The starting design is an antibody Fv that sits with its heavy-chain CDR-H3 loop against a hydrophobic patch on the target, an ADP-ribosyl cyclase/cyclic ADP-ribose hydrolase from Myrtoideae (the sequence may cover just one domain). Nothing here is measured in a lab: the structures are computed, and every effect is judged from a predicted interface.

Target sequence: MANSQYQVFLNFRGPDTHYAFTDHLYHGLKDVGVRVFRDDKELPEGEKFGGNLLSAIDNSMIYIPIFSQTYASSIWCLRELAHIVENVSRSNGRKSILPIFFNVEPEDVKLRTSLYKDALLERENKFSGEVEKWREALAEVGKILGWNVKRDQ

Starting design: VH: QVQLVQSGAEVKKPGASVKVSCKASGYISTNYYINWVRQATGQGLEWMGGMNWNSGNTGYAQKFQGRVTMTTNTAISTAYMELSSLRSEDTAVYYCVRSILELRGFRLVFYSDPWGQGTLVTVSS VL: QSVLTQPPSASGTPGQRVTISCSGSSSNIGEGFVSWYQQLPGTAPKLLIYSNNNRPSGVPDRFSGSKSGTSASLAIGGLQSEDEADYYCAADYLSGSSNMVFGGGTRLTVL

The predicted pose of the binder on its target:
């Protein structure tokens, strides 16, 4: 049983979290000795992030999606989330998803409001084969009890 | 305030099975494991296995693979541990314990609280 | 056979500070969360310390935990007679086949 590189995977859209929130979370996790994957830059550039990113997901045990205002506009956040859900579903309970709702509601993530729904609609023509997987992943994770974070308090 | 209340003491013969129940009362959230830990008289604590409360997915200690089955009945908030092919070395107090993995602010925490009161299982001929 | 190593006994007098050690490996203490349990005679274990150094509500601040590398430590300051008990460390893995790994226990005597 050799899961060696990362224990926790952060799935987030950097601009929405203002890096300060994600940086604070990253260091808080490191303070308890957890090996955390955090992509310093989220740009979908070439092979540098493709294979290594999916491998990091496969080898992690805890997944923290940080849902934010424009999260669903990032095809890479959505692809990561779909892969995370697949990993958890095959894990026989050994992997966990701990969502954060950062200035969004669980209802937005479950696609019961327009916030994420419209973002997926904009992607539907170009990514039609993937959008249904993204809807399923969002709906599944939006049901999970998580940490609700509001900017005004 | 969550409490775990276990079924009463059992006396069994070698080769039999025992099924211990663990009823949770109070608030139950979605990211719980129920773990089972046993303690033979004068000995230390030994983890037997755990189960995700909601999914029912289990992980068993290698020593107990093939002899232990952990289940739930969520309608009555009760977890079960069944140990088969009992032998005298299985004489012990069996505890259930709630384990939680959660984010508390910017920190990931894991804790195991509360414990059930324990169930003495005696295996004798 | 405990995976984590604790001294089998410890002792002190009221008012003293006592430290109980817990040794493991990179795969348990190094990668996991350390917790400590107090067990009074005839009772279930009680959580004293979780996630290396946190106290649950109701545990006096004279109990403290720390973790360094593959080792952990429980410190009990201002020792009191009611602290006489068995103490267990545990490592909780974030991955792998075992969710809880216990030390062999330390019997603390208050003289």
């Amino acid at each position: 049983m050799a899961n060696s590189q990362y224990q926790v995977f952060l799935n987030f859209r950097g601009p929405d979290t203002h890096y300060a929130f994600t940086d604070h979370l990253y260091h808080g996790l490191k303070d308890v000795g957890v090996r955390v994957f955090r992509d310093d830059k989220e740009l979908p550039e070439g092979e540098k992030f493709g294979g290594n990113l999916l491998s990091a997901i496969d080898n992690s045990m805890i997944y923290i999606p940080i849902f934010s205002q424009t999260y669903a506009s990032s095809i890479w956040c959505l692809r990561e989330l779909a892969h995370i859900v697949e990993n958890v579903s095959r894990s026989n309970g050994r992997k966990s998803i701990l969502p954060i709702f950062f200035n969004v509601e669980p209802e937005d993530v479950k696609l019961r409001t327009s916030l994420y729904k419209d973002a997926l609609l904009e992607r539907e023509n170009k990514f039609s084969g993937e959008v249904e997987k993204w809807r399923e992943a969002l709906a599944e994770v939006g049901k999970i009890l998580g940490w609700n974070v509001k900017r005004d308090q | 305030q969550v409490q775990l209340v276990q079924s009463g003491a059992e006396v069994k013969k070698p080769g039999a099975s025992v099924k211990v129940s663990c009823k949770a009362s109070g608030y139950i959230s979605t990211n719980y494991y129920i773990n089972w830990v046993r303690q033979a008289t004068g000995q230390g604590l030994e983890w037997m296995g755990g189960m995700n409360w909601n999914s029912g997915n289990t992980g068993y200690a290698q020593k107990f693979q093939g002899r232990v089955t952990m289940t739930t009945n969520t309608a009555i908030s009760t977890a079960y541990m069944e140990l088969s092919s009992l032998r005298s070395e299985d004489t012990a107090v069996y505890y259930c314990v709630r384990s939680i993995l959660e984010l508390r602010g910017f920190r990931l925490v894991f804790y195991s609280d509360p414990w059930g009161q324990g169930t003495l299982v005696t295996v004798s001929s | 056979q405990s995976v984590l190593t604790q001294p089998p006994s410890a002792s002190g007098t009221p008012g003293q500070r006592v430290t109980i050690s817990c040794s493991g490996s990179s795969s348990n203490i190094g990668e996991g969360f350390v917790s400590w349990y107090q067990q009074l005679p005839g009772t279930a274990p009680k959580l004293l310390i979780y996630s290396n150094n946190n106290r649950p509500s109701g545990v006096p601040d004279r109990f403290s935990g720390s973790k360094s590398g593959t080792s952990a430590s429980l410190a009990i300051g201002g020792l009191q007679s009611e602290d006489e008990a068995d103490y267990y460390c545990a490592a909780d893995y974030l991955s792998g086949s075992s969710n809880m790994v216990f030390g062999g226990g330390t019997r603390l005597t208050v003289l």

Numbering runs sequentially along each chain. Antibody residues are marked HC (heavy chain) or LC (light chain), and unmarked residues belong to the target.

In CDR-H3, HC Leu101 rests on Ile62 and Leu98, HC Leu103 on Ile64, Leu98 and Ile100, and HC Leu108 on Leu29. HC Phe106 lies against Phe21, His24, Leu25 and Trp147. Nearby, HC Tyr33 hydrogen-bonds to the Gly93 backbone and HC Asn57 meets Asn92. LC Glu31 forms a salt bridge with Arg35 and a backbone hydrogen bond to Gln7, while LC Leu94 touches Gln7 and Val34, and LC Ser95 touches Met61.

The first design, HC Leu101→Ser / LC Phe33→Glu, comes out far behind in the prediction. The model cannot place it reliably on the target. Serine is too small and polar to cover Ile62 and Leu98 as leucine does, which is a likely cause. LC Phe33 has no consistent target contact, but adding a charge there could also contribute.

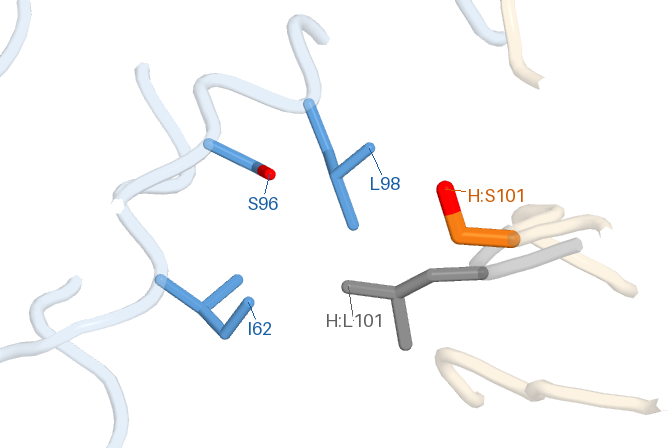
HC Leu101→Ser laid onto the earlier pose beside Ile62, Ser96 and Leu98, with the old side chain gray, the new one orange and target residues blue. Throughout, dashed lines are the polar contacts of just the one model drawn; a bond that most other predictions lack is treated as absent in the text.

With HC Gly105→Ile / LC Ser97→Trp, predicted binding is much weaker, and no dependable pose emerges. The original residues only graze the target, HC Gly105 at Trp147 and LC Ser97 at Arg94. Both replacements are much bulkier, so either might crowd the interface or bend its loop.

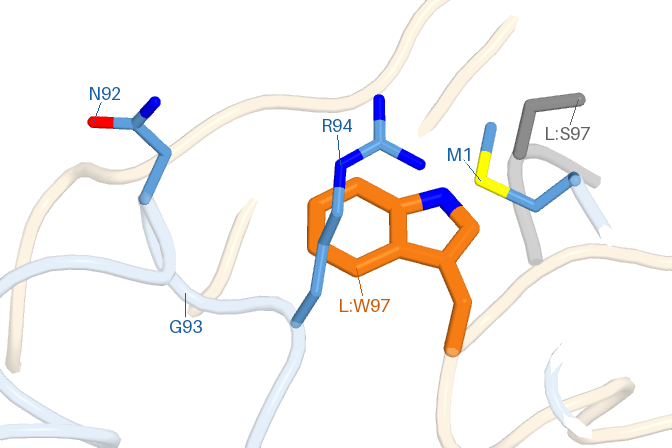
LC Ser97→Trp laid onto the earlier pose near Met1, Asn92, Gly93 and Arg94.

LC Ser98→Pro / LC Met100→Trp is expected to enhance affinity, and this becomes the best design so far. The contacts hardly explain it. Neither old residue holds the target, the proline just brushes Arg94, the tryptophan makes no lasting contact, and LC Leu94 loses Val34. The pair may instead steady CDR-L3, as proline restricts backbone motion.

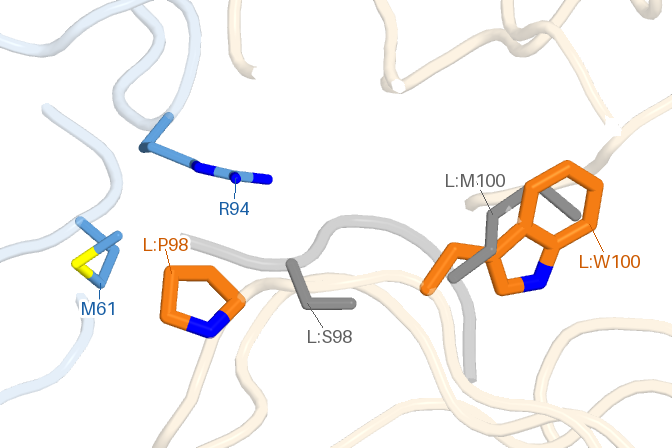
LC Ser98→Pro / LC Met100→Trp near Met61 and Arg94, with the old binder laid onto the new pose.

HC Thr30→Val / HC Asn57→Gly / LC Glu31→Trp leaves predicted binding essentially unchanged and is not kept. The valine turns a faint contact into packing against Ile144 and Leu145, while HC position 57, by now only skimming the target, loses its side chain. The tryptophan retains the backbone bond to Gln7 and trades the salt bridge for packing on Ser4, Gln7 and Arg35. LC Ser97 also settles onto Arg94. Gains and losses may cancel.

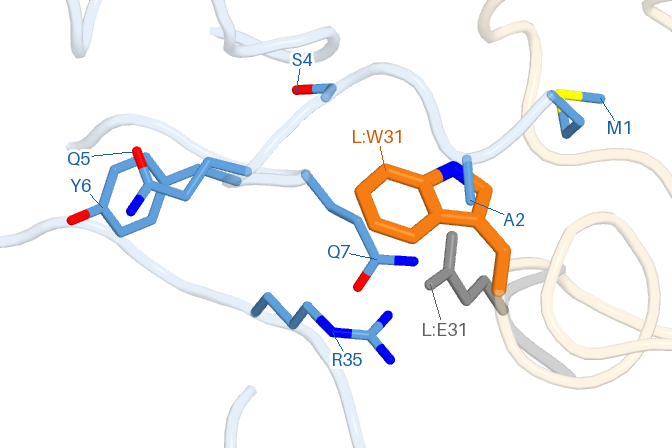
LC Glu31→Trp with Met1, Ala2, Ser4, Gln5, Tyr6, Gln7 and Arg35.

For HC Leu108→Ile / LC Gly32→Asn, the prediction is about level with the best design so far, which stays in place. Isoleucine keeps the contact with Leu29 and also reaches Ile62 and Leu98. The asparagine lightly touches Gln7, and LC Ser95 gains packing on Met61. These extra contacts bring no clear benefit here.

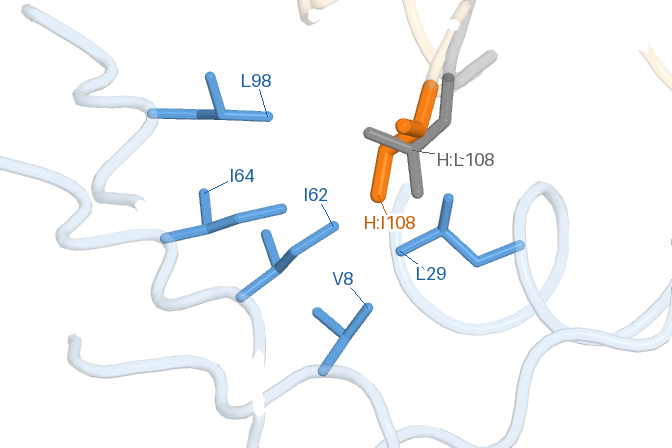
HC Leu108→Ile among Val8, Leu29, Ile62, Ile64 and Leu98.

The modelled interface deteriorates sharply with HC Gly105→Ile / LC Pro98→Asp. The slight contacts with Trp147 and Arg94 give way to an uncertain pose. Isoleucine at HC position 105 is shared with an earlier design that also loses its pose, making it a suspect, though removing the proline may matter too.

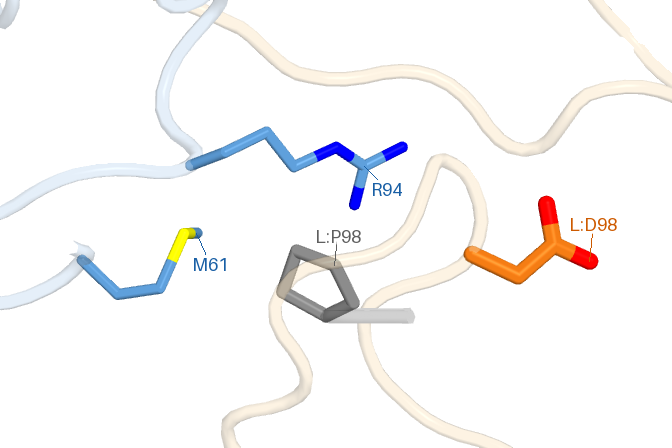
LC Pro98→Asp laid onto the earlier pose near Met61 and Arg94.

HC Leu108→Ile / LC Glu31→Asn comes out ahead in the prediction, and both edits are carried forward. Isoleucine again spans Leu29, Ile62 and Leu98. Asparagine keeps the backbone bond to Gln7 and replaces the salt bridge to Arg35 with a hydrogen bond. Since the isoleucine gives no clear gain with its earlier partner, the asparagine or the combination probably matters. A neutral amide can bond to arginine while being easier to shield from water than a carboxylate.

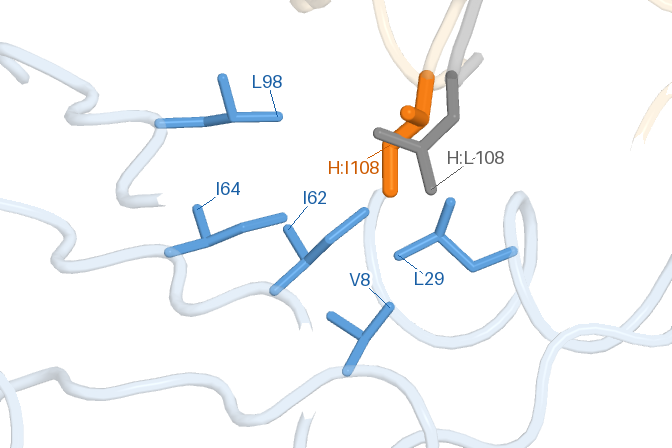
HC Leu108→Ile with Val8, Leu29, Ile62, Ile64 and Leu98 around it.

HC Leu101→Val / LC Tyr93→Ser is expected to reduce affinity greatly. The shorter valine still meets Leu98 but no longer reaches Ile62. In the best design so far, LC Tyr93 lies against Arg94 and hydrogen-bonds to its backbone, and serine does neither. LC Leu94 also exchanges a backbone bond to Gln7 for packing. Both edits remove contacts, so either could be responsible.

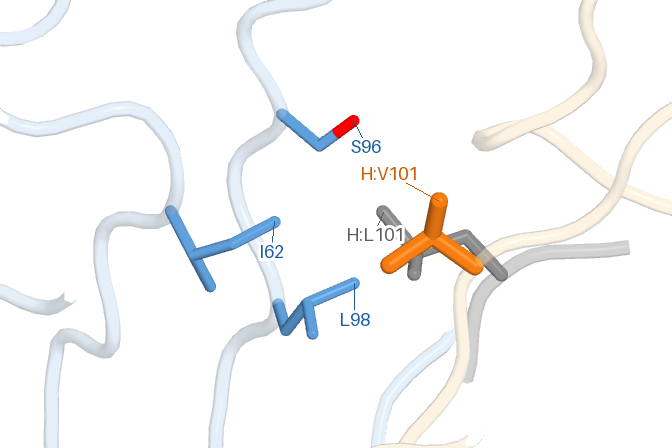
HC Leu101→Val beside Ile62, Ser96 and Leu98.

Predicted binding is weaker with HC Glu102→Tyr / LC Asn99→Ser. The tyrosine only grazes Leu98, as the glutamate does, and LC position 99 stays clear of the target. The losses appear in CDR-H1, where HC Thr30 leaves Leu145 and HC Asn31 loses a hydrogen bond to the Ile97 backbone. This suggests an indirect effect on how the loops sit.

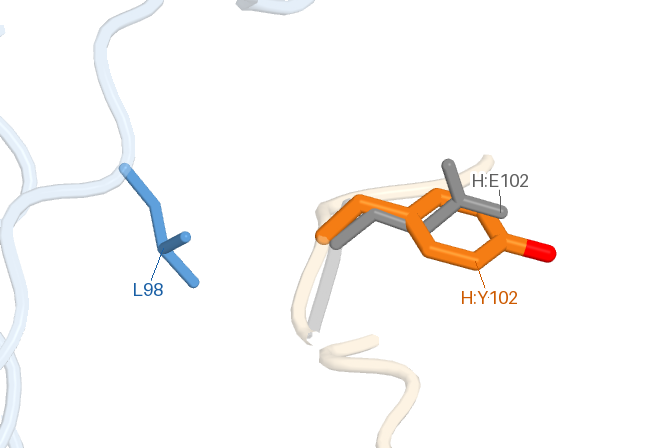
HC Glu102→Tyr next to Leu98.

HC Glu102→Asp / HC Gly105→Arg falls far behind in the prediction. Where the old residues lightly touch Leu98 and Trp147, the model now finds no trustworthy placement. Arginine brings bulk and charge next to HC Phe106 and may disturb its seat, but the shorter acid at HC position 102 cannot be ruled out.

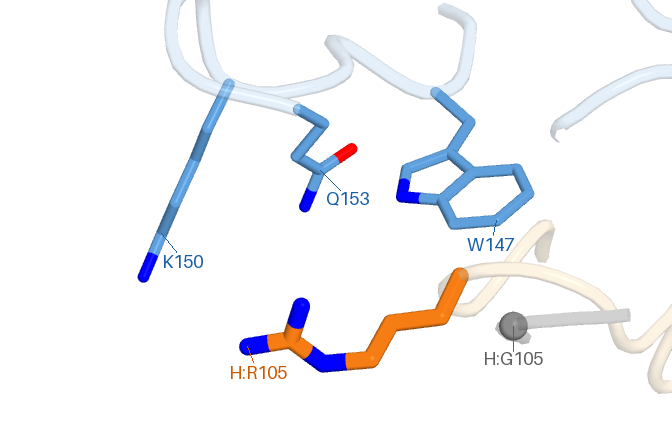
HC Gly105→Arg laid onto the earlier pose near Trp147, Lys150 and Gln153.

HC Asn52→Asp / HC Leu103→Asp / HC Gly105→Ile makes predicted binding far weaker, again without a settled pose. HC Asn52 has no regular target contact, but HC Leu103 nestles among Ile64, Leu98 and Ile100, where a carboxylate would lose water without finding a polar partner. That is a plausible cause, although the suspect isoleucine is present as well.

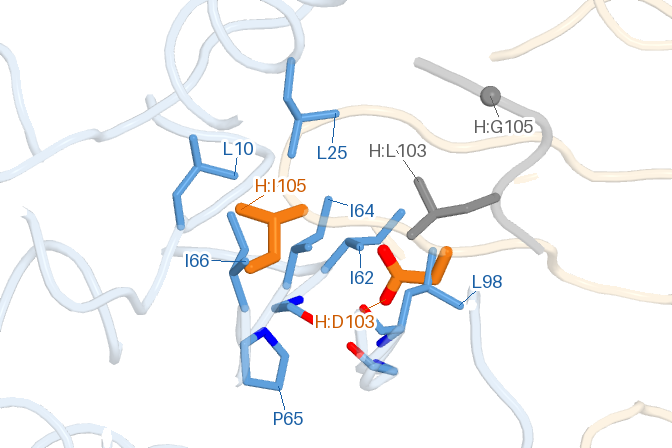
HC Leu103→Asp / HC Gly105→Ile laid onto the earlier pose, with target residues including Leu25, Ile62, Ile64 and Leu98.

With HC Tyr33→Trp / LC Tyr93→Phe, the modelled interface holds roughly even, and the edits are not adopted. HC Tyr33 hydrogen-bonds to Ser96 at this stage, whereas tryptophan merely brushes Gly93 and Ser96. Phenylalanine loses the hold on Arg94, and the bonds from HC Asn31 to Ile97 and LC Leu94 to Gln7 also disappear. The contacts do not explain why this costs so little, but neither tyrosine hydroxyl seems essential.

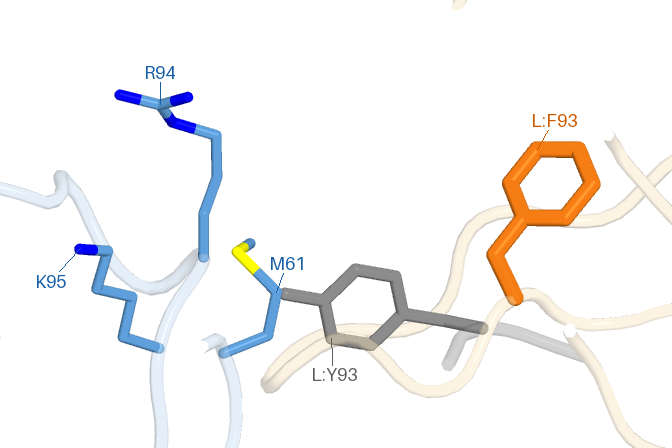
LC Tyr93→Phe near Met61, Arg94 and Lys95.

HC Gly105→Leu / LC Tyr93→Phe is expected to reduce affinity. The pose survives, but leucine touches Trp147 no more firmly than glycine does. The phenylalanine leaves Arg94 for Ile62, and HC Thr30 loses Leu145. Because the same phenylalanine is tolerated in the previous design, leucine is the likelier cause. The loop may need glycine's small size or backbone freedom.

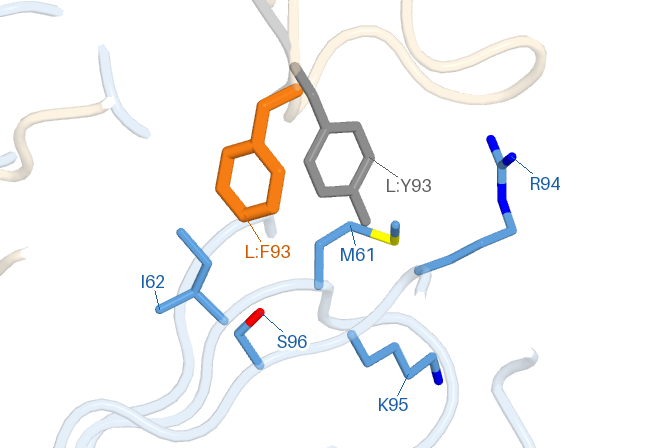
LC Tyr93→Phe with Met61, Ile62, Arg94, Lys95 and Ser96.

The modelled interface improves with HC Phe110→Lys / HC Tyr111→Glu / LC Gly32→Asn, which becomes the best design so far. Neither HC position engages the target before or after, and the asparagine only skims Gln7. LC Leu94 gains packing on Gln7 and Val34, and LC Ser95 on Met61, while HC Thr30 loses Leu145 and LC Leu94 loses its backbone bond. The benefit may come from a subtle reseating of the loops, and no single edit can be credited.

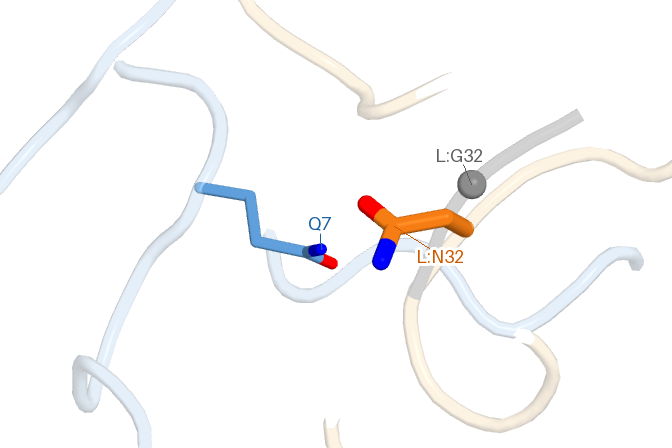
LC Gly32→Asn beside Gln7.

HC Asn31→Asp / LC Ser26→Gly makes predicted binding much weaker and is not kept. Aspartate loses the hydrogen bond to the Ile97 backbone, while LC position 26 remains off the interface. The pose shifts, separating HC Tyr33 from Ser96, HC Ile108 from Leu98 and LC Ser95 from Met61. An earlier design loses the Ile97 bond at little cost, so the new negative charge, or the LC glycine, may matter more than the bond itself.

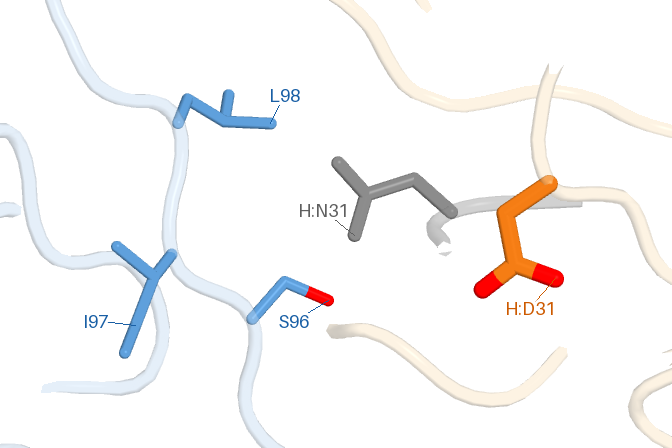
HC Asn31→Asp next to Ser96, Ile97 and Leu98.

The overall best design carries HC Leu108→Ile / HC Phe110→Lys / HC Tyr111→Glu / LC Glu31→Asn / LC Gly32→Asn / LC Ser98→Pro / LC Met100→Trp. Its interface is confidently modelled, and its predicted binding is far stronger than that of the starting design.

Final design: VH: QVQLVQSGAEVKKPGASVKVSCKASGYISTNYYINWVRQATGQGLEWMGGMNWNSGNTGYAQKFQGRVTMTTNTAISTAYMELSSLRSEDTAVYYCVRSILELRGFRIVKESDPWGQGTLVTVSS VL: QSVLTQPPSASGTPGQRVTISCSGSSSNIGNNFVSWYQQLPGTAPKLLIYSNNNRPSGVPDRFSGSKSGTSASLAIGGLQSEDEADYYCAADYLSGSPNWVFGGGTRLTVL

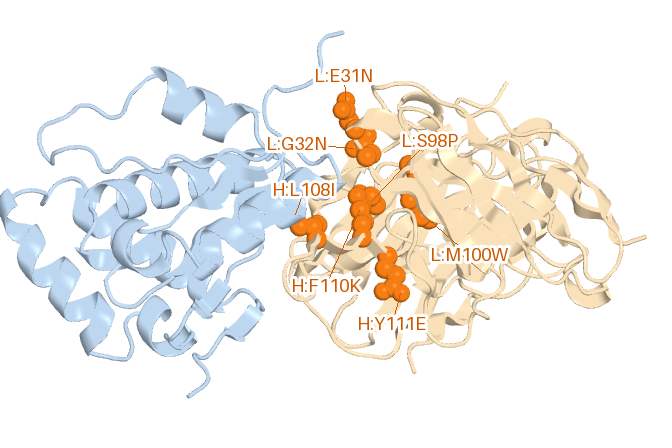
The whole final complex, with the target pale blue, the binder pale orange and side chains that differ from the start as orange spheres.

For this target, the predictions favor a hydrophobic CDR-H3 covering the patch formed by its strands and helices. HC Leu101 and HC Leu103 supply full-length aliphatic side chains for Ile62, Ile64, Leu98 and Ile100, and HC Ile108 links Leu29 to Ile62 and Leu98. HC Phe106, never varied here, provides an aromatic ring for Phe21, His24, Leu25 and Trp147.

Around the rim, the favored design uses neutral polar groups: HC Asn31 for the Ile97 backbone, HC Tyr33 for Ser96 and LC Asn31 for Arg35, where a salt bridge appears unnecessary. CDR-L3, with LC Pro98 and LC Trp100 behind it, sets LC Leu94 against Gln7, Val34 and Ile62, LC Ser95 against Met61, and LC Gly96 and LC Ser97 against Arg94.

Although the edits are only tested in combination, the predictions argue against smaller or polar residues at HC position 101, an acid at HC positions 31 or 103, and removing the ring at LC position 93. They also favor leaving HC Glu102 alone and avoiding bulky replacements for HC Gly105, even though both residues hardly touch the target.